# Designing a minibinder against a SpoIIAA-like protein

The target was a SpoIIAA-like protein from Dokdonia.

Target sequence: MVLDYDLADNTIAYVFDGPMDATTIEALRHQIERKLEIHNRINVYLEDRGVEYFTLYSVIVGIIFPLQHHKRFNRVAMVTDRSWIHLLSAINNQFISGEIRNYTSEKRVEAMQWVSKS

Starting minibinder: MSKKEVIKQLIEAFKELAKENPDIKDDLDDKEIKELVETAMKKSPKEAMKIFLIYVLKQNGEDDLAEELKNQ

Co-folded model of the target and the binder:
């Protein structure tokens, strides 16, 4: 989704609709790390808009990276209809200082509104 | 969430992941999982999760990534 918004500089939004592989997850990781060079904590909006497939590498990085930066997230919205992502997000939510909320695809506007409140 | 619940949720999530992604193996040995859980229950919740993820990586032939995770 093209998001034409007044996103605060401490907020990142990503929409995925192709393969979730090493290239894709590393690109996201690098973008987050660059924001963390400037901001102590960031907000993240992630949307699975029909990802074709997930590699094991991408799933493992998606679990470990938030834990490595467990004090660096404020609001994380995970927008997906995949139950296994909701389970993994709930686990990660237990170990970070911020809050991860799961949203279904029909709730994506609510998710963006929540992460954009600053 | 308890360590037991974290491991249970991880197993459940990876079984569902494998249904959607046929290249990811879902034939986890119940005996090995029991032994893994018993070992993990002696560790912090984060270490328990790490031990499980290393096991999954090795079962899927991702030995290099498993070694990287082990050294973190």
């Amino acid at each position: 989704m093209v998001l034409d918004y007044d996103l605060a500089d401490n907020t990142i939004a990503y929409v995925f609709d192709g393969p979730m592989d090493a290239t894709t997850i590393e690109a996201l990781r690098h973008q987050i790390e660059r924001k963390l060079e400037i901001h102590n904590r960031i907000n993240v909006y992630l949307e699975d808009r029909g990802v074709e497939y997930f590699t094991l590498y991408s799933v493992i990085v998606g679990i470990i990276f938030p834990l490595q930066h467990h004090k660096r997230f404020n609001r994380v919205a995970m927008v997906t209809d995949r139950s296994w992502i909701h389970l993994l997000s709930a686990i990660n939510n237990q170990f970070i200082s911020g809050e991860i909320r799961n949203y279904t695809s029909e709730k994506r506007v609510e998710a963006m509104q929540w992460v954009s409140k600053s | 969430m308890s360590k037991k619940e974290v491991i249970k949720q991880l197993i459940e999530a990876f079984k569902e992941l494998a249904k959607e992604n046929p290249d990811i193996k879902d034939d986890l040995d119940d005996k090995e999982i029991k032994e893994l859980v018993e070992t993990a229950m002696k560790k912090s919740p984060k270490e328990a999760m790490k031990i499980f993820l290393i096991y999954v990586l090795k079962q899927n032939g991702e030995d290099d990534l498993a070694e990287e995770l082990k050294n973190q």

Every structure and effect described here comes from computer prediction, and none was measured.

## Design 1

Relative to the starting binder, changing L to M at position 17 and Q to L at position 72 seemed to disfavor the predicted complex. In the binder's first helix, methionine kept the leucine's contacts with target V59 and W84. At the C-terminus, leucine still touched target Q68 but could not form the glutamine's hydrogen bond to it. Losing that bond may have contributed.

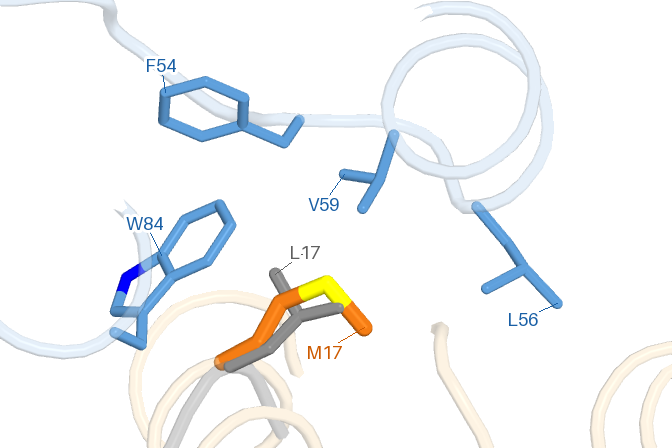
L to M at position 17 beside target V59 and W84, with the old side chain gray, the new one orange and target residues blue. Only one of the repeated predictions is pictured each time, with dashes for its possible hydrogen bonds; the text follows the consensus of the predictions, so the two can differ.

## Design 2

The next model combined L to V at position 10 with K to I at position 46, and appeared to impair binding severely. Valine still reached target I91, but in the third helix, isoleucine lost the lysine's contact with target F95. Binder M49 also left F95, and binder M1 lost its backbone hydrogen bond to target Q94. Both new residues branch close to the backbone, which helices tolerate poorly, and that may have loosened this end of the interface.

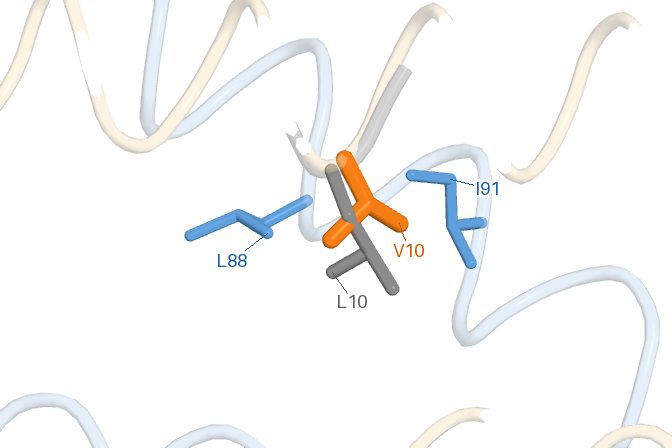
L to V at position 10, with target L88 and I91.

## Design 3

With E to R at position 12, N to K at position 21 and K to L at position 46, predicted binding was much weaker than for the current lead. Arginine stayed against target L87, and leucine shifted from target F95 to I64, L67 and Q68. In the loop after the first helix, N21 had hydrogen-bonded to the backbone of target F54, whereas the longer lysine only grazed that region. The missing bond was one plausible cause.

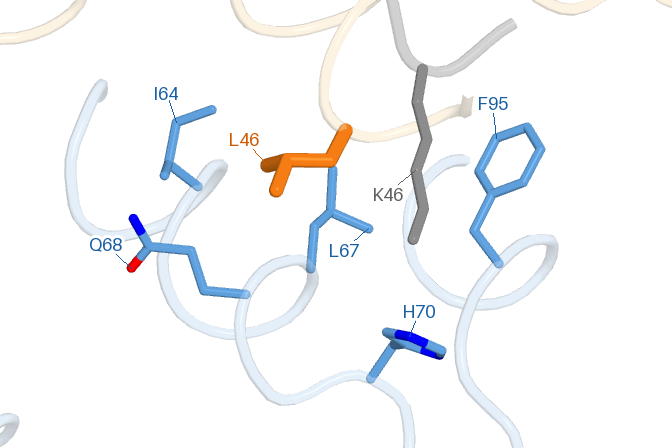
K to L at position 46 near target I64, L67, Q68 and F95.

## Design 4

The variant with M to L at position 1, L to E at position 17 and N to D at position 21 was a far worse predicted binder than the current lead. It had no reliable placement on the target, so its contacts were unknown. Glutamate would bring a charge to the greasy patch at target V59 and W84, and aspartate lacks the side-chain hydrogen bond donor that asparagine could offer target F54.

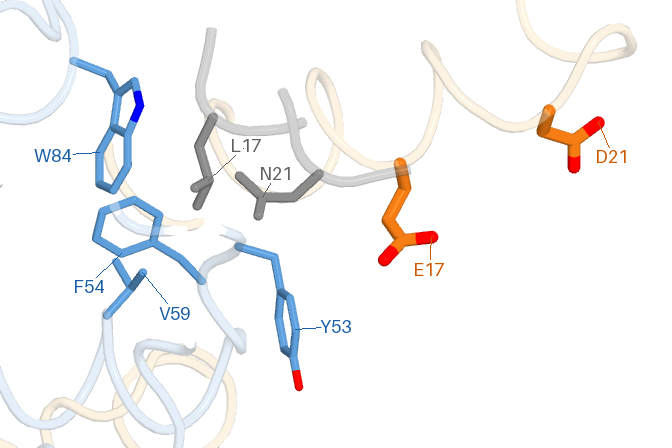
L to E at position 17 and N to D at position 21, laid onto the earlier pose near target F54, V59 and W84.

## Design 5

For Q to I at position 9, L to S at position 17 and I to V at position 24, the computed strength of binding shrank sharply. Again the binding arrangement was uncertain. The original residues had covered target I91, V59, W84 and L56. Small, polar serine and the shorter valine probably left some of that hydrophobic surface bare.

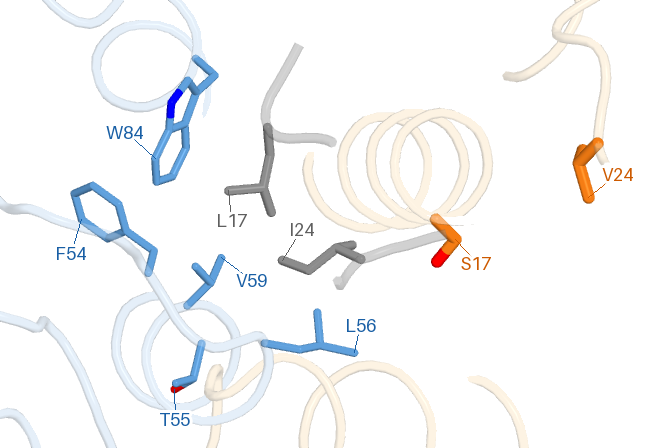
I to V at position 24 and L to S at position 17, laid onto the earlier pose near target L56, V59 and W84.

## Design 6

Relative to the current lead, Q to M at position 9 with D to E at position 64 seemed to favor complex formation in the prediction. Methionine met target I91 just as glutamine had, but its nonpolar tip may have suited that residue better. Position 64, in the fourth helix, made no lasting target contact in either form, although glutamate generally fits helices better than aspartate. Both changes were carried forward into the new lead.

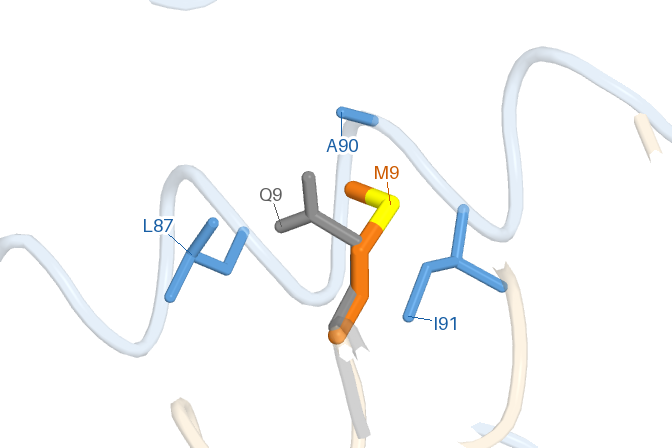
Q to M at position 9 beside target L87, A90 and I91.

## Design 7

Modeled together, V to I at position 37, Q to K at position 59 and L to I at position 69 appeared to impair binding. Positions 37 and 59, in the second and third helices, stayed clear of the target. In the fourth helix, L69 had rested against target I64, and isoleucine lost that contact. Side-chain shape may therefore have mattered even at equal size.

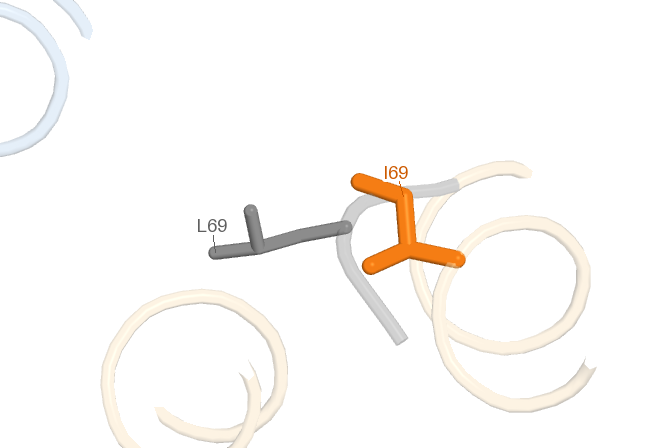
L to I at position 69, with the old binder laid onto the new pose and no target residue close enough to draw.

## Design 8

With M to I at position 1, F to M at position 14 and L to M at position 17, the variant was expected to bind much more weakly than the current lead. Binder F14 had spread its ring across target L56, V59 and I63, while methionine only brushed V59, I63 and L88. Isoleucine at the N-terminus kept target Q94 but lost I91, and position 17 kept its partners. Thinner hydrophobic coverage at positions 1 and 14 was a likely explanation.

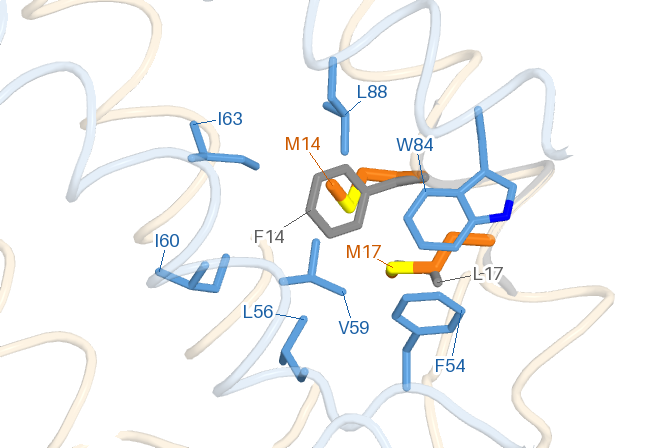
F to M at position 14 and L to M at position 17 among target L56, V59, I63 and W84.

## Design 9

The variant with A to Y at position 13, L to A at position 53 and L to W at position 65 was about as good a predicted binder as the current lead. It sat differently on the target, however. Little A13 had nestled among target W84, L87 and L88, and bulky tyrosine reached only L88. Position 53 lost target I60, I63 and I64, and position 65 lost target Y57. These contacts did not explain the tie, and the changes were not kept.

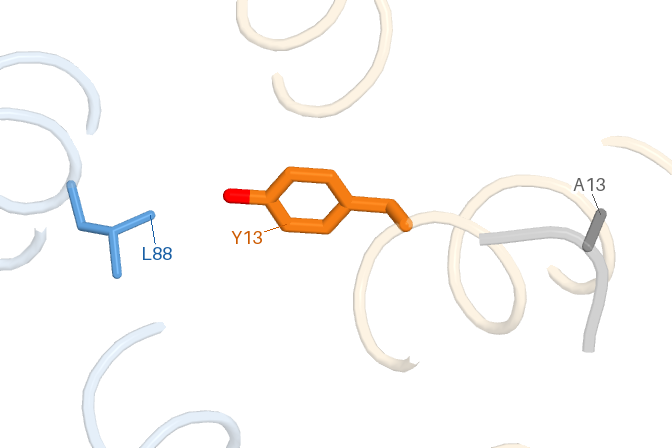
A to Y at position 13 near target L88, with the old binder laid onto the new pose.

## Design 10

For M to Y at position 49 and Q to L at position 72, predicted binding strength fell. In the third helix, tyrosine kept the methionine's contacts with target L67, I91 and F95, added I63 and hydrogen-bonded to N92. Elsewhere, binder F14 lost target I63, and binder L53 lost target I60 and I64, perhaps because the larger ring displaced its neighbors. Leucine at the C-terminus traded the hydrogen bond to target Q68 for plain contact with I64 and Q68.

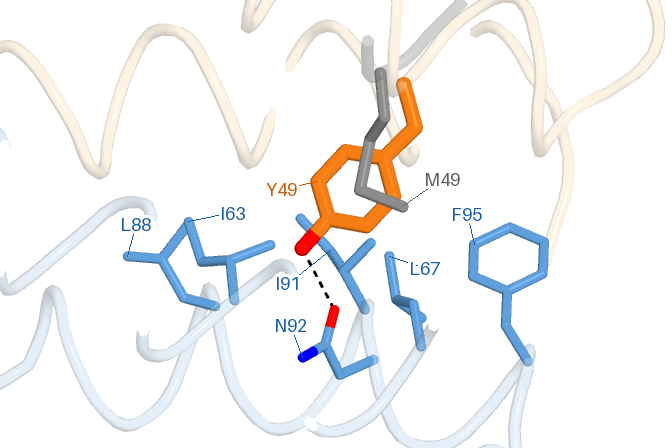
M to Y at position 49 among target I63, L67, I91, N92 and F95.

## Design 11

Against the current lead, E to K at position 12, N to A at position 21 and P to E at position 45 seemed to disfavor the modeled complex. The binder settled in a different orientation. Alanine touched target W84 and gave up the bond to the F54 backbone, lysine left target L87, and position 45 moved from target F95 to L67 and Q68. Binder N21 and P45 may have helped fix opposite ends of the original arrangement.

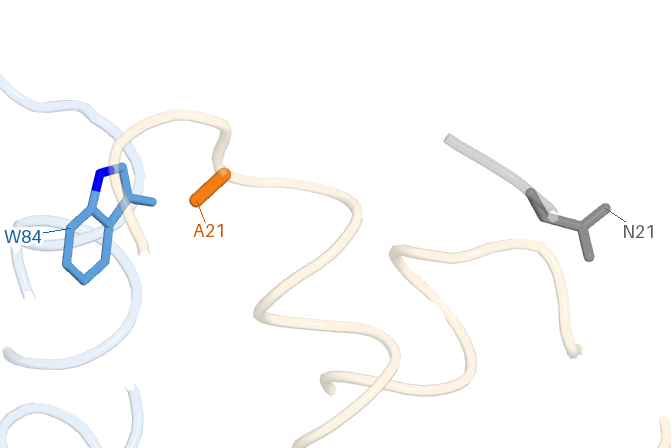
N to A at position 21 near target W84, with the old binder laid onto the new pose.

## Design 12

This model paired L to M at position 17 with M to Y at position 49, and binding appeared to suffer. Methionine held on to target V59 and W84, and tyrosine again gained target I63 and the hydrogen bond to N92. But binder F14 lost target V59, and binder L53 lost target I64. The tyrosine's extra contacts were evidently not enough in this combination.

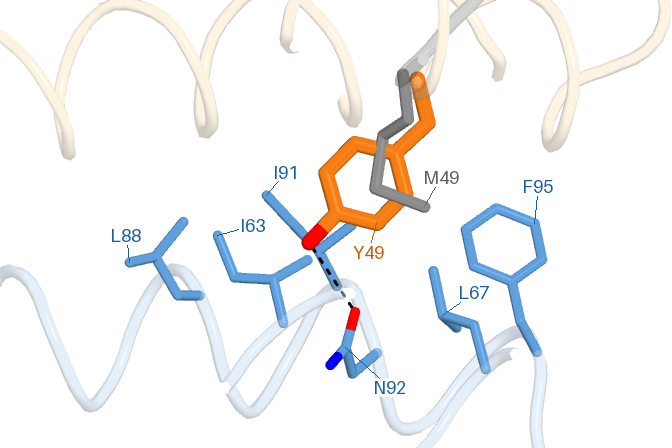
M to Y at position 49 with target I63, L67, I91, N92 and F95.

## Design 13

With F to R at position 14, E to V at position 20 and L to I at position 57, predicted binding was far weaker than for the current lead. No dependable complex emerged. Arginine would put a charge against target L56, V59 and I63, while valine could make neither the glutamate's salt bridge to target R82 nor its hydrogen bond to W84. Isoleucine might also have altered the fit against target L56 and I60.

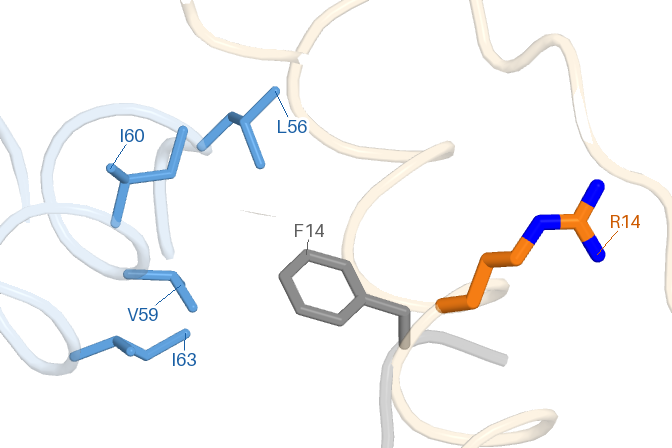
F to R at position 14 facing target L56, V59, I60 and I63.

## Design 14

The variant with L to S at position 10, K to L at position 46 and M to Y at position 49 was a better predicted binder than the current lead. Leucine sat against target F95, which lysine had only skimmed in the current lead. Tyrosine contacted target I63, L67, I91 and F95 and hydrogen-bonded to N92. Serine largely withdrew from target I91, and binder F14 and L53 again lost contacts.

The changes at 46 and 49 had each appeared in losing designs, so the combination probably mattered. Perhaps the small serine made room for the tyrosine. All three changes passed into the new lead.

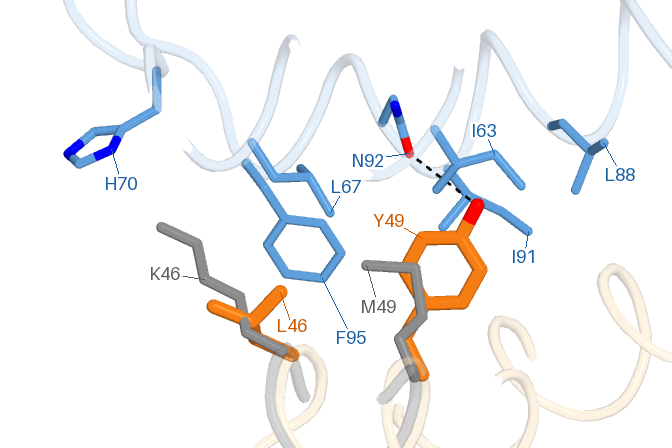
M to Y at position 49 and K to L at position 46 near target L67, I91, N92 and F95.

## Design 15

For V to N at position 6, S to K at position 10 and I to Y at position 24, computed binding strength dropped steeply. The binder could not be placed with any certainty. V6 and S10 had sat at the fringe of target I91, and I24 against target L56. Lysine or tyrosine may have been too large for these spots, and asparagine removed a nonpolar side chain from the first helix.

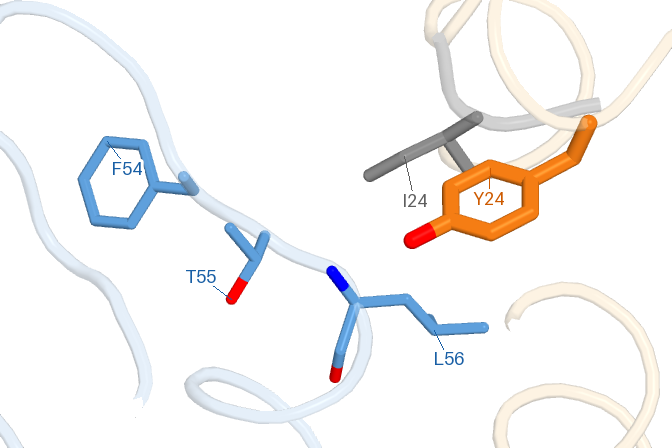
I to Y at position 24, laid onto the earlier pose near target F54, T55 and L56.

## Design 16

Relative to the current lead, E to K at position 12, E to I at position 16 and Q to L at position 72 seemed to leave predicted binding about the same. Positions 12 and 16 kept their contacts with target L87 and W84, suggesting that neither needed a negative charge. Leucine met target L67 and Q68, replacing a glutamine that by now only grazed the target. Binder L65 also gained target V61 and I64, without an overall benefit. The lead stayed as it was.

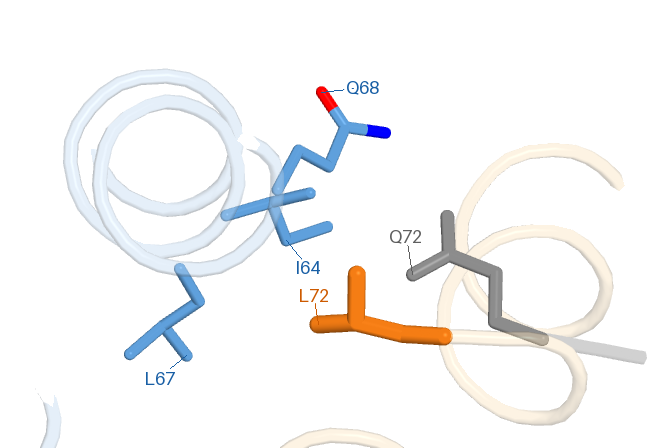
Q to L at position 72 beside target I64, L67 and Q68.

## Design 17

A model with L to M at position 17, Q to K at position 59 and Q to L at position 72 appeared to leave binding essentially unaffected. Methionine covered target V59 and W84, lysine stayed off the target, and leucine reached target L67 and Q68. The changes at 17 and 72 had fared worse in design 1, possibly because Q72 then had a hydrogen bond to lose. None was adopted.

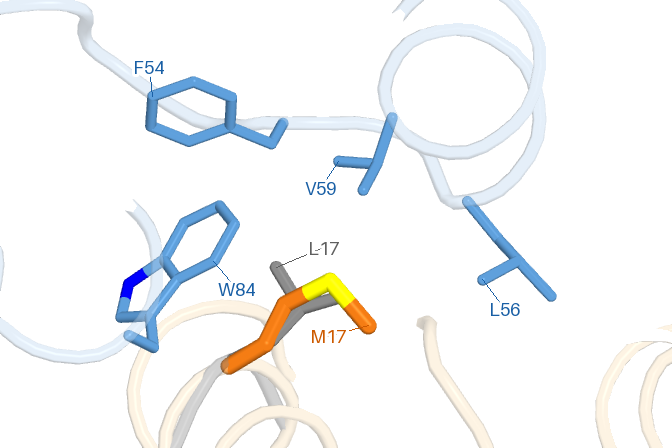
L to M at position 17 near target F54, L56, V59 and W84.

## Design 18

With M to Q at position 1 and S to I at position 10, the variant was predicted to bind far more weakly than the current lead. Glutamine still touched target Q94, but the backbone hydrogen bond to it and the contact with target I91 were gone. Isoleucine, despite its size, came no more firmly against I91 than serine had. The looser N-terminus or crowding at position 10 could have been responsible.

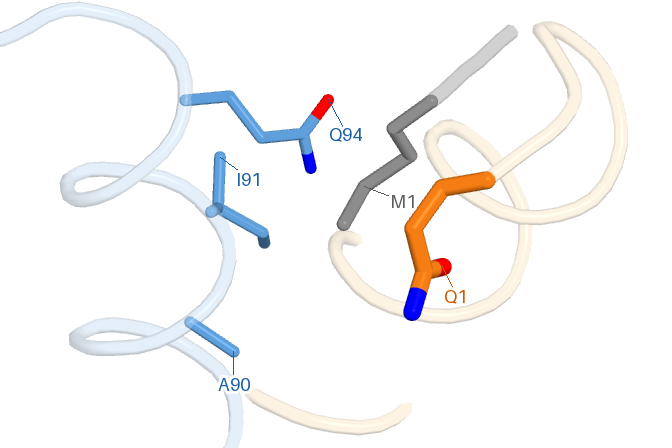
M to Q at position 1 beside target A90, I91 and Q94.

## The final design

The best overall was design 14, a far better predicted binder than the start, with a confidently modeled interface. It carried Q to M at position 9, L to S at 10, K to L at 46, M to Y at 49 and D to E at 64.

Final minibinder: MSKKEVIKMSIEAFKELAKENPDIKDDLDDKEIKELVETAMKKSPLEAYKIFLIYVLKQNGEDELAEELKNQ

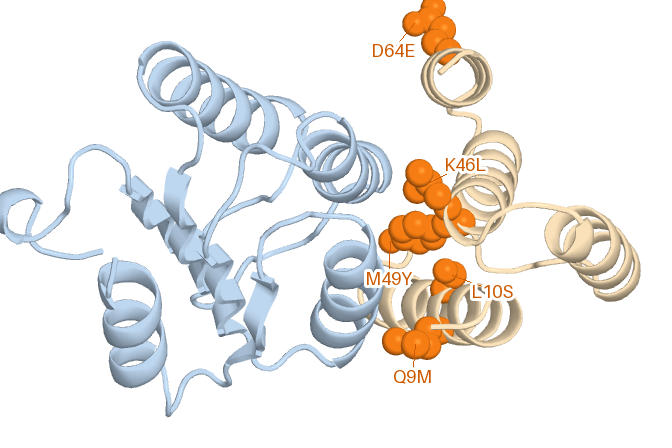
The final complex, with the target pale blue, the binder pale orange and the side chains that differ from the start as orange spheres.

## What this target wants

The predictions favored broad nonpolar coverage of the target's helices, though changes always came in groups and single positions remain inferences. Binder M1 and M9 covered target I91, while P45, L46 and Y49 gathered around target F95. That set worked with a small serine at position 10. Binder A13 and L17 lay against target W84, and binder I24, V56 and L57 against target L56. Aliphatic residues at binder positions 53, 65 and 69 covered the stretch from target Y57 to I64.

The favored polar links ran from binder E20 to target R82 and W84, N21 to the target F54 backbone, Y49 to target N92, and the M1 backbone to target Q94. Positions 12 and 16, and eventually 72, looked tolerant.

The predictions argued against charged or small polar residues at position 17, and against valine, isoleucine or lysine at 10. Every design that replaced binder M1, F14 or N21 also fared worse, so these looked worth keeping, even though F14 made no firm target contact in the final model.